The target is bacterial ribosomal large subunit pseudouridine synthase D: MAQRVQLTATVSENQLGQRLDQALAEMFPDYSRSRIKEWILNQRVLVNGQLCDKPKEKVLGSERVAIDAEIDEEIRFEAQDIPLDIVYEDDDILVINKPRDLVVHPGAGNPDGTVLNALLHYYPPIADVPRAGIVHRLDKDTTGLMVVAKTVPAQTRLVESLQLREITREYEAVANRTYDGGRNGE

The starting design is a 63-residue minibinder: SFRVISRKEIELEKGFRLIPIRLSKGQQVFILKRADERIPIAVMDSYEDLKEVLKEYGIEELQ

The two are predicted to dock like this:
Amino acid sequence: MAQRVQLTATVSENQLGQRLDQALAEMFPDYSRSRIKEWILNQRVLVNGQLCDKPKEKVLGSERVAIDAEIDEEIRFEAQDIPLDIVYEDDDILVINKPRDLVVHPGAGNPDGTVLNALLHYYPPIADVPRAGIVHRLDKDTTGLMVVAKTVPAQTRLVESLQLREITREYEAVANRTYDGGRNGE
Amino acid sequence: SFRVISRKEIELEKGFRLIPIRLSKGQQVFILKRADERIPIAVMDSYEDLKEVLKEYGIEELQ
């Protein structure tokens, strides 16, 4: 469930000539420029009562701005006492054996009762890690081992590692197909 | 449930450490770390994936 964000302010005359996205990021420092740009592009921003969907639009000063948007990352999932089969744990990671039929993340068909809900109960600080530390779905239809990050640095490291392996495998598959398919350099 | 049968720590060349974990139903987990770091750089669930990751880091051991 998304959290609604409603903001109003007046653009300062000192911001004359700034891009709208820059001006709003300065006026609302609790939100990133990228998030503000997204809100503008998604028609969540009114300038003097009119929709503006152009982040590059220059401000003149004294405009009234209203933002009416939603933030999904403020949705809090419930901690649930669902057993986890933990095969390895240290200060930074958790490796679990996921049983068949336990869904990893809440969704339309399974709003709770997932690995995420179990992790929130087992280790509450994991709520502060992106996606509750879930970095990769290793298993679609069967019992499988999955790695979970307990800290943000571990999450970053493991995501980077997985992305590198996926890029390498994709390159090797493309190169083999290109070689067999008679591309340039034959 | 799976039981851990063995858990070892193996020093590798180029300043890496490997933690292989064997489970009761024949499953394996491999955790690769740099020697001086707590945070693992890779977690793998097959020997084939382990070999690929070691190759990416230029490690010839266990090939």
């Amino acid at each position: 469930m998304a959290q609604r964000v409603q903001l109003t302010a007046t653009v300062s005359e000192n911001q004359l000539g700034q891009r709208l996205d820059q001006a709003l990021a300065e006026m609302f420092p609790d939100y990133s420029r990228s998030r503000i740009k997204e809100w503008i592009l998604n028609q969540r921003v009114l300038v003097n009562g009119q929709l503006c969907d152009k982040p590059k639009e220059k401000v003149l000063g004294s405009e009234r701005v209203a933002i009416d948007a939603e933030i999904d990352e403020e949705i809090r999932f419930e901690a649930q006492d669902i057993p986890l089969d933990i095969v390895y744990e240290d200060d930074d990671i958790l490796v679990i054996n996921k049983p068949r039929d336990l869904v990893v993340h809440p969704g339309a068909g399974n709003p709770d009762g997932t690995v995420l809900n179990a992790l929130l109960h087992y280790y509450p600080p994991i709520a502060d890690v992106p996606r509750a530390g879930i970095v990769h779905r290793l298993d679609k239809d069967t019992t499988g081992l999955m790695v979970v990050a307990k800290t943000v640095p571990a999450q970053t490291r493991l995501v980077e590692s997985l992305q590198l392996r996926e890029i390498t495998r994709e390159y090797e598959a493309v190169a083999n197909r290109t070689y067999d398919g008679g591309r340039n350099g034959e | 449930s799976f039981r851990v049968i063995s858990r070892k720590e193996i020093e590798l060349e180029k300043g890496f450490r490997l933690i292989p974990i064997r489970l009761s139903k024949g499953q394996q987990v491999f955790i690769l770390k740099r020697a001086d770091e707590r945070i693992p750089i890779a977690v793998m669930d097959s020997y084939e994936d382990l070999k690929e990751v070691l190759k990416e880091y230029g490690i010839e051991e266990l090939q």

The site centers on the target's hydrophobic strand residues V87, Y88, I93, V95, L145 and V147. Beside them lie an acidic loop (D90 to D92) and a helical stretch bearing R157, S161, R165 and R169. None of these binders has been made or tested, so all structures and binding effects are predictions.

## Variant 1: positions 31, 37 and 38

The substitutions are I to F at position 31, E to W at 37 and R to T at 38. Strand residue I31 rests on target Y88, while loop residues E37 and R38 pair with target R157 and D91/D92, respectively. In the starting design, this combination seems unfavorable to predicted binding. No reliable complex emerges, so lost salt bridges and crowding near Y88 are only possible explanations.

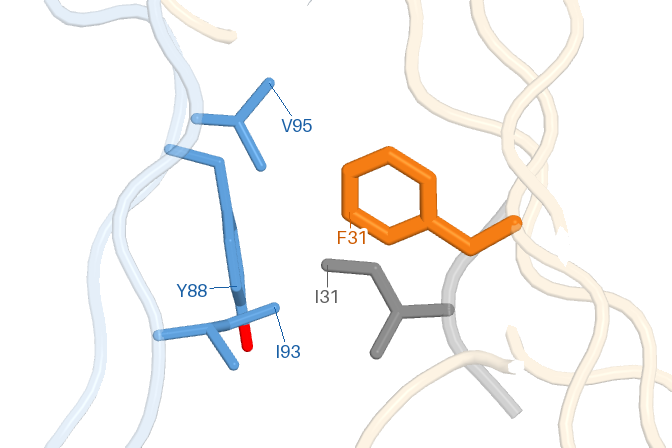
I to F at position 31 near target Y88, I93 and V95, with the old side chain gray, the new one orange and target residues blue. Dashes in these pictures mark polar contacts in a single prediction; the text goes by what most predictions agree on, which may be fewer bonds.

## Variant 2: positions 19 and 43

This variant changes I to V at position 19 and V to K at 43, strand sites that graze target Y88 and contact V147, respectively. The resulting sequence is predicted to bind more loosely. Its placement is uncertain, but burying a lysine charge against a hydrophobic surface is plausibly costly.

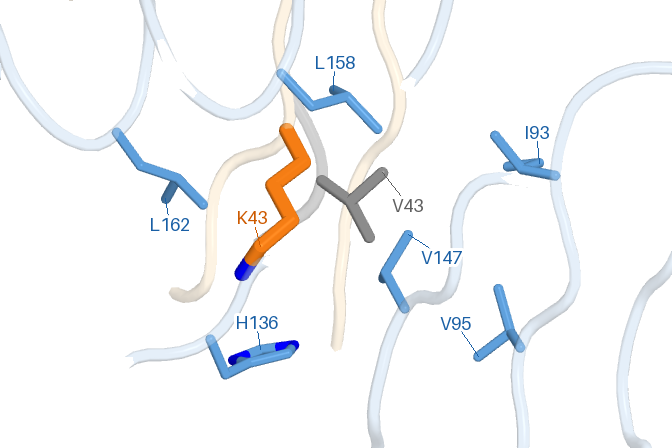
V to K at position 43, with target V95, V147, L158 and L162.

## Variant 3: positions 33 and 43

Here the strands take K to R at position 33 and V to Y at 43. K33 pairs with target D90, and V43 sits against V147. Given both, the binder will likely bind about the same. The pose shifts and R33 has no lasting contact, while Y43 meets target V147 and L162 and makes a backbone hydrogen bond to R165. Gains and losses may cancel.

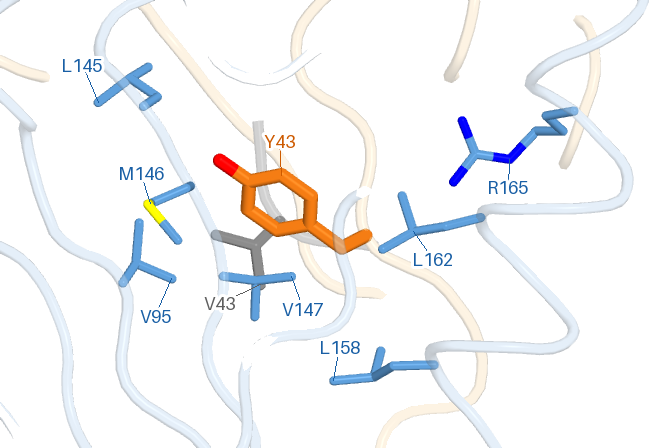
V to Y at position 43, with target V147, L162 and R165.

## Variant 4: position 52

The substitution is E to R at position 52, a helix site with no persistent target contact. Were the binder to take it on, the expected result would be essentially no change in binding. R52 finds no partner either, which probably explains why the charge reversal matters so little. The starting design remains the current lead.

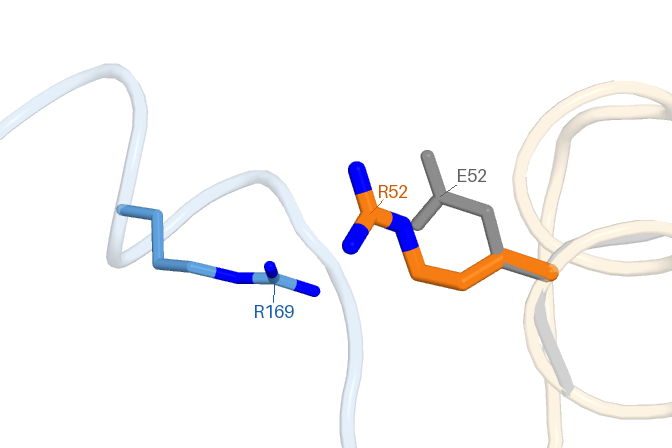
E to R at position 52 near target R169, with the old binder overlaid on the new pose.

## Variant 5: position 52

The same unengaged glutamate now changes from E to W at position 52. The predicted outcome for binding is an improvement, and this becomes the current lead. W52 lies against target R165 and T168, suggesting that its broad ring supplies packing that neither charged side chain finds in this background.

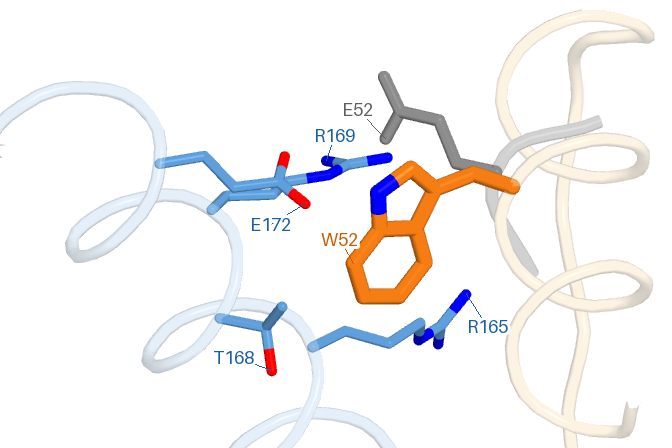
E to W at position 52, with target R165, T168, R169 and E172.

## Variant 6: positions 7, 38 and 41

This set is R to K at position 7, R to K at 38 and I to A at 41. In the current lead, R7 grazes target Y88, R38 pairs with D92, and strand residue I41 makes a backbone hydrogen bond to S161. Together, the substitutions appear unfavorable to modelled binding.

K7 loses steady contact, K38 pairs with target D91 instead, and A41 only brushes R157 and S161. Binder I39 also loses its backbone hydrogen bond to R157, although W52 gains contact with target L164. Loosening around positions 39 to 41 may be responsible, but no substitution is isolated.

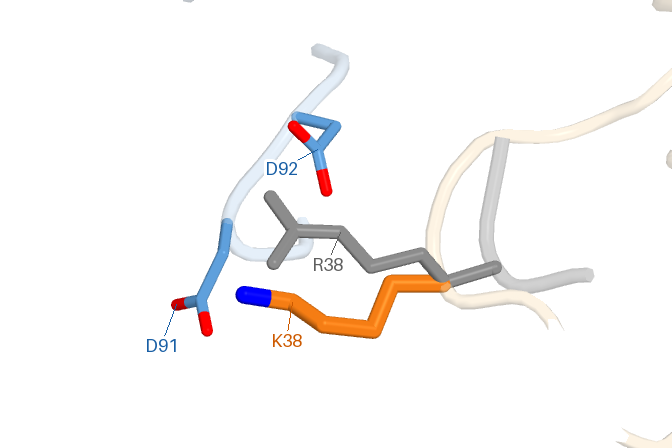
R to K at position 38, with target D91 and D92.

## Variant 7: positions 19, 39 and 49

The substitutions are I to V at position 19, I to F at 39 and D to E at 49. I19 skims target Y88, loop residue I39 nestles among D92, P153, A154 and R157, and helix residue D49 pairs with R169. This sequence is computed to bind less tightly.

V19 drops out of contact and E49 keeps the salt bridge. F39 retains only D92 and P153 and lacks the backbone bond to R157, so the ring may fit this niche poorly.

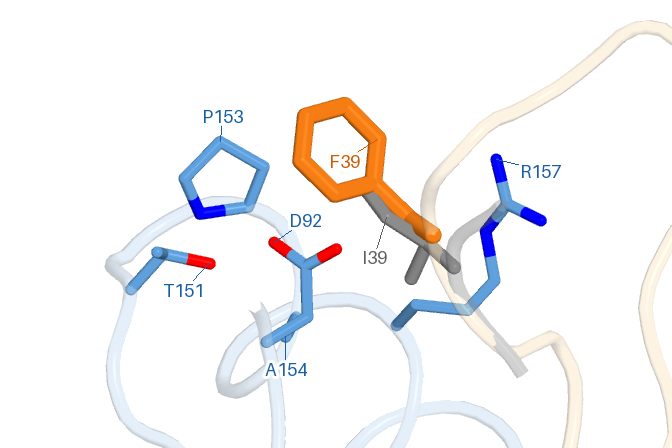
I to F at position 39, with target D92, P153, A154 and R157.

## Variant 8: positions 45 and 49

This pair is D to N at position 45 and D to T at 49. Loop residue D45 touches target L138 and hydrogen bonds to the D139 backbone, while D49 pairs with R169. With both substitutions, the binder is predicted to bind better, making this the current lead.

N45 keeps the L138 contact and T49 leans on target R165, but the hydrogen bond and salt bridge are gone. These contacts do not readily explain the gain, though removing negative charge near D139 might help.

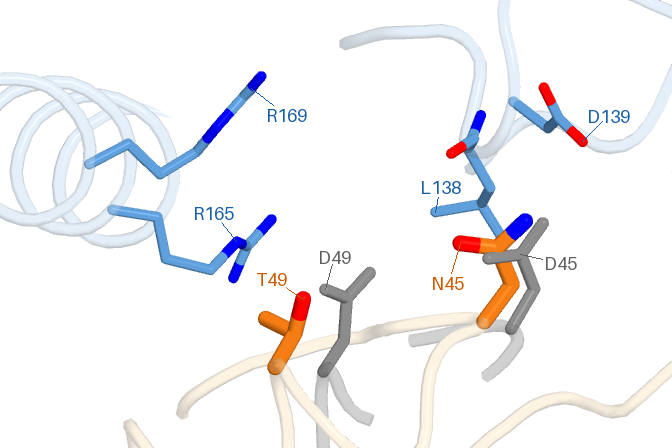
D to N at position 45 and D to T at 49, with target L138, D139, R165 and R169.

## Variant 9: positions 23, 29 and 39

Here the binder takes L to Y at position 23, V to M at 29 and I to M at 39. On the strands, L23 covers target V87 and L145, and V29 meets V95. I39 occupies its niche beside R157. Adopting all three would bring a large predicted loss of binding.

Y23 adds hydrogen bonds to target D85 and N97, and M29 extends to L145, M146 and V147. However, the pose shifts: binder F2 loses its packing, and positions 39 and 41 lose their backbone bonds. Extra bulk may displace the binder, outweighing the new contacts.

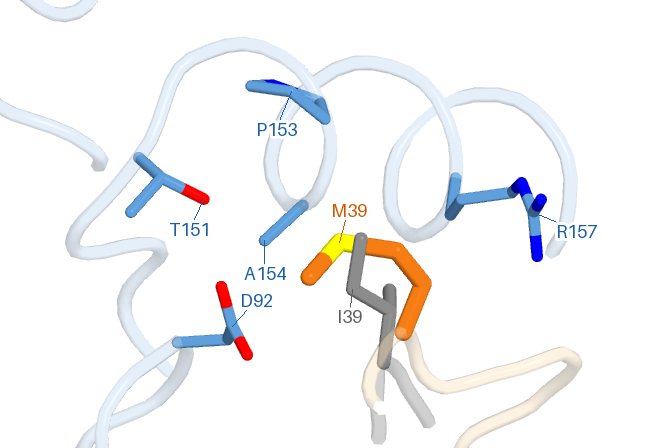
I to M at position 39, with target D92, P153, A154 and R157.

## Variant 10: positions 7, 27 and 37

The substitutions are R to K at position 7, Q to N at 27 and E to S at 37. The old residues contact target Y88, T143 and R157, respectively. In the current lead, the set seems inconsequential for predicted binding. K7 still rests on Y88, N27 only grazes T143, and S37 has no stable partner. The E37 salt bridge therefore looks dispensable.

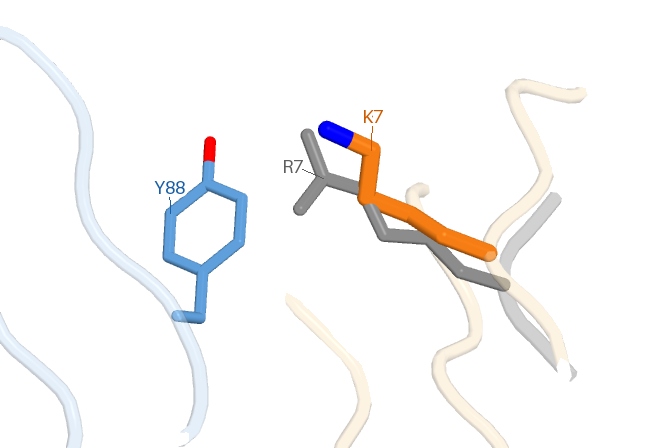
R to K at position 7, with target Y88.

## Variant 11: positions 1, 39 and 41

This variant combines S to Q at position 1, I to E at 39 and I to L at 41. S1 brushes target D85 and N97, I39 sits between D92 and the helix, and I41 bonds to S161. The sequence is predicted to bind more weakly.

Q1 behaves like serine, and L41 keeps its bond while adding contact with R157. E39 loses its hold on R157 and puts a negative charge beside D92, making repulsion a likely contributor.

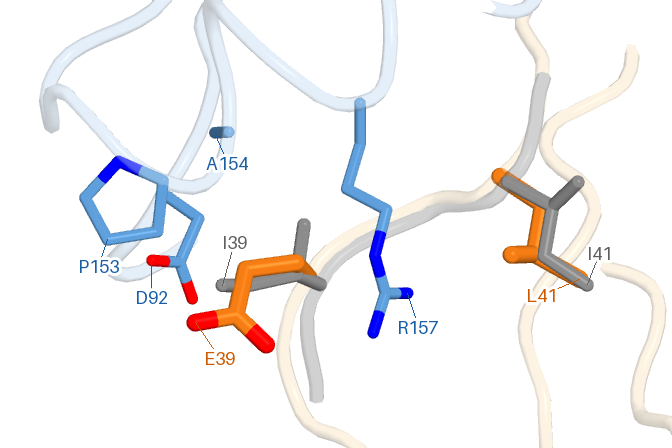
I to E at position 39 and I to L at 41, with target D92, P153, A154 and R157.

## Variant 12: positions 2 and 23

The pair here is F to L at position 2 and L to M at 23. Loop residue F2 covers target N97, T143 and L145, while L23 meets V87 and L145. Given these, the binder is expected to bind much as before. L2 keeps only N97, while M23 preserves leucine's contacts, suggesting that the ring at position 2 is not essential.

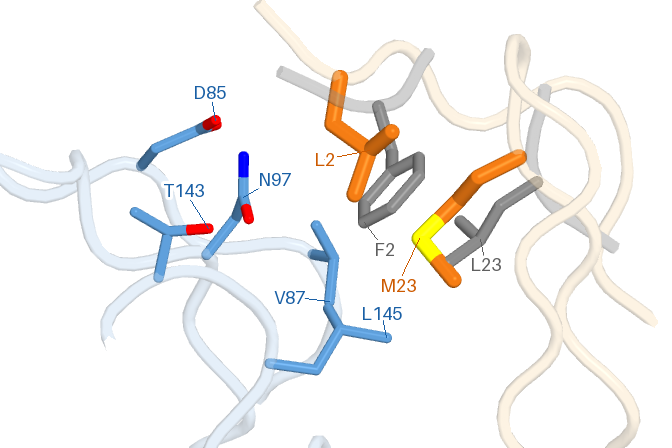
F to L at position 2 and L to M at 23, with target V87, N97, T143 and L145.

## Variant 13: positions 7 and 40

The substitutions are R to A at position 7, which lies on target Y88, and P to D at 40, a loop site against I93. Were the binder to carry both, predicted binding would fall sharply. No dependable pose results. Alanine probably gives up packing, while aspartate would remove proline's rigidity and put charge against a hydrophobic patch.

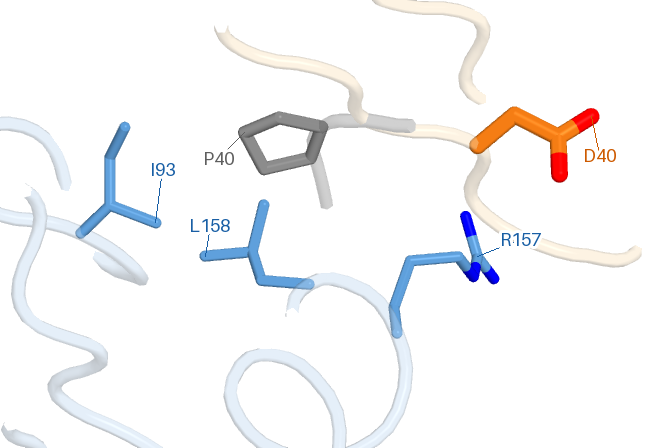
P to D at position 40, overlaid on the earlier design's pose, with target I93, R157 and L158.

## Variant 14: positions 19, 31 and 37

The changes are I to Q at position 19, I to L at 31 and E to D at 37. Both isoleucines touch target Y88, I19 only lightly, and E37 pairs with R157. The computed outcome for binding is a steep decline, with no trustworthy complex to inspect. Since position 37 tolerates serine in variant 10, disturbed packing around Y88 or within the binder is the likelier cause.

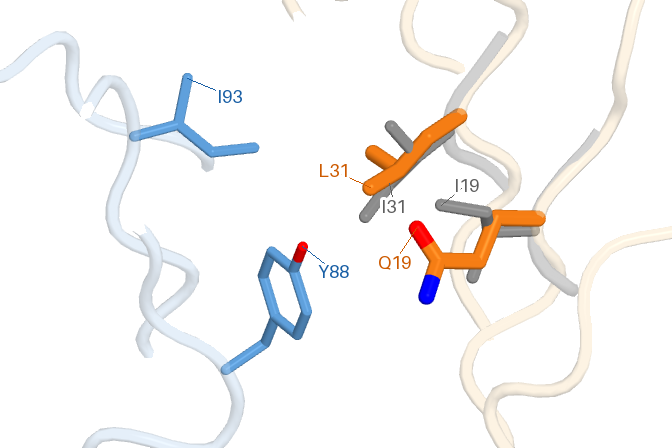
I to L at position 31 and I to Q at 19, with target Y88 and I93.

## Variant 15: positions 2, 42 and 52

This set is F to L at position 2, A to M at 42 and W to E at 52. F2 covers target N97, T143 and L145, strand residue A42 skims L158, S161 and R165, and W52 now rests on T168 and E172. The combination appears favorable to predicted binding and becomes the current lead.

L2 contacts N97 and L145 and makes a backbone hydrogen bond to target D85. M42 lies against S161 and R165. The restored E52 pairs with target R165 and R169, and binder E56 also engages R165, although T49 and V43 lose their contacts with it and K33 leaves target D90. Glutamate 52 has no steady partner in the starting design, so its role probably depends on its new surroundings. No single substitution can take the credit.

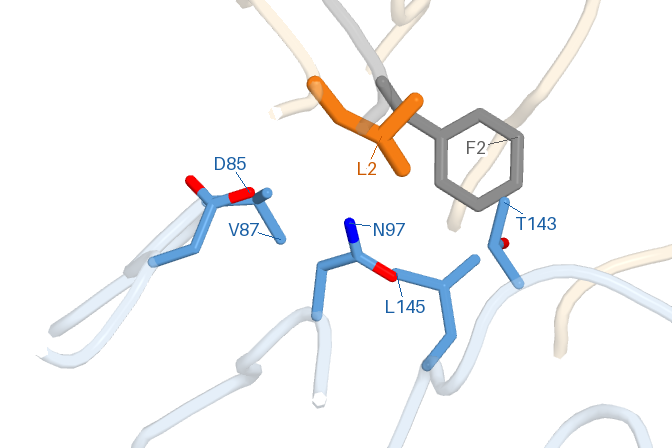
F to L at position 2, with target D85, N97, T143 and L145.

## What the predictions favor

The best design overall is variant 15: SLRVISRKEIELEKGFRLIPIRLSKGQQVFILKRADERIPIMVMNSYETLKEVLKEYGIEELQ

It carries F to L at position 2, A to M at 42, D to N at 45 and D to T at 49. Its predicted binding is far better than the starting design's, and its interface is modelled with confidence.

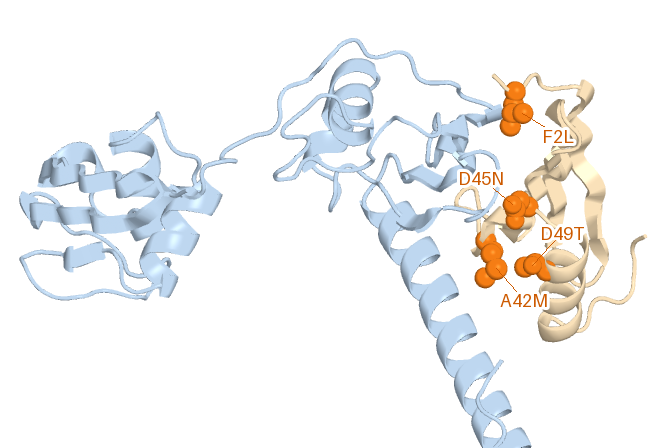
The final complex, with the target pale blue, the binder pale orange and side chains that differ from the start as orange spheres.

The predictions favor a closely fitted hydrophobic center, with binder I21, L23, V29, I31, P40 and V43 covering the target's strands. They also favor isoleucine at 39, with backbone hydrogen bonds from 39 and 41 to target R157 and S161. Around that center, the preferred combination has leucine at 2, methionine at 42, neutral polar residues at 45 and 49, and glutamates at 52 and 56 facing the target's arginines.

The things to avoid, all inferred from combined substitutions, are charge at 39, 40 or 43, added bulk at 23 and 29 together, and replacement of I19, I31 or I39. Extra contacts appear to be a poor trade when they cost the binder its backbone bonds from 39 and 41 to the target helix.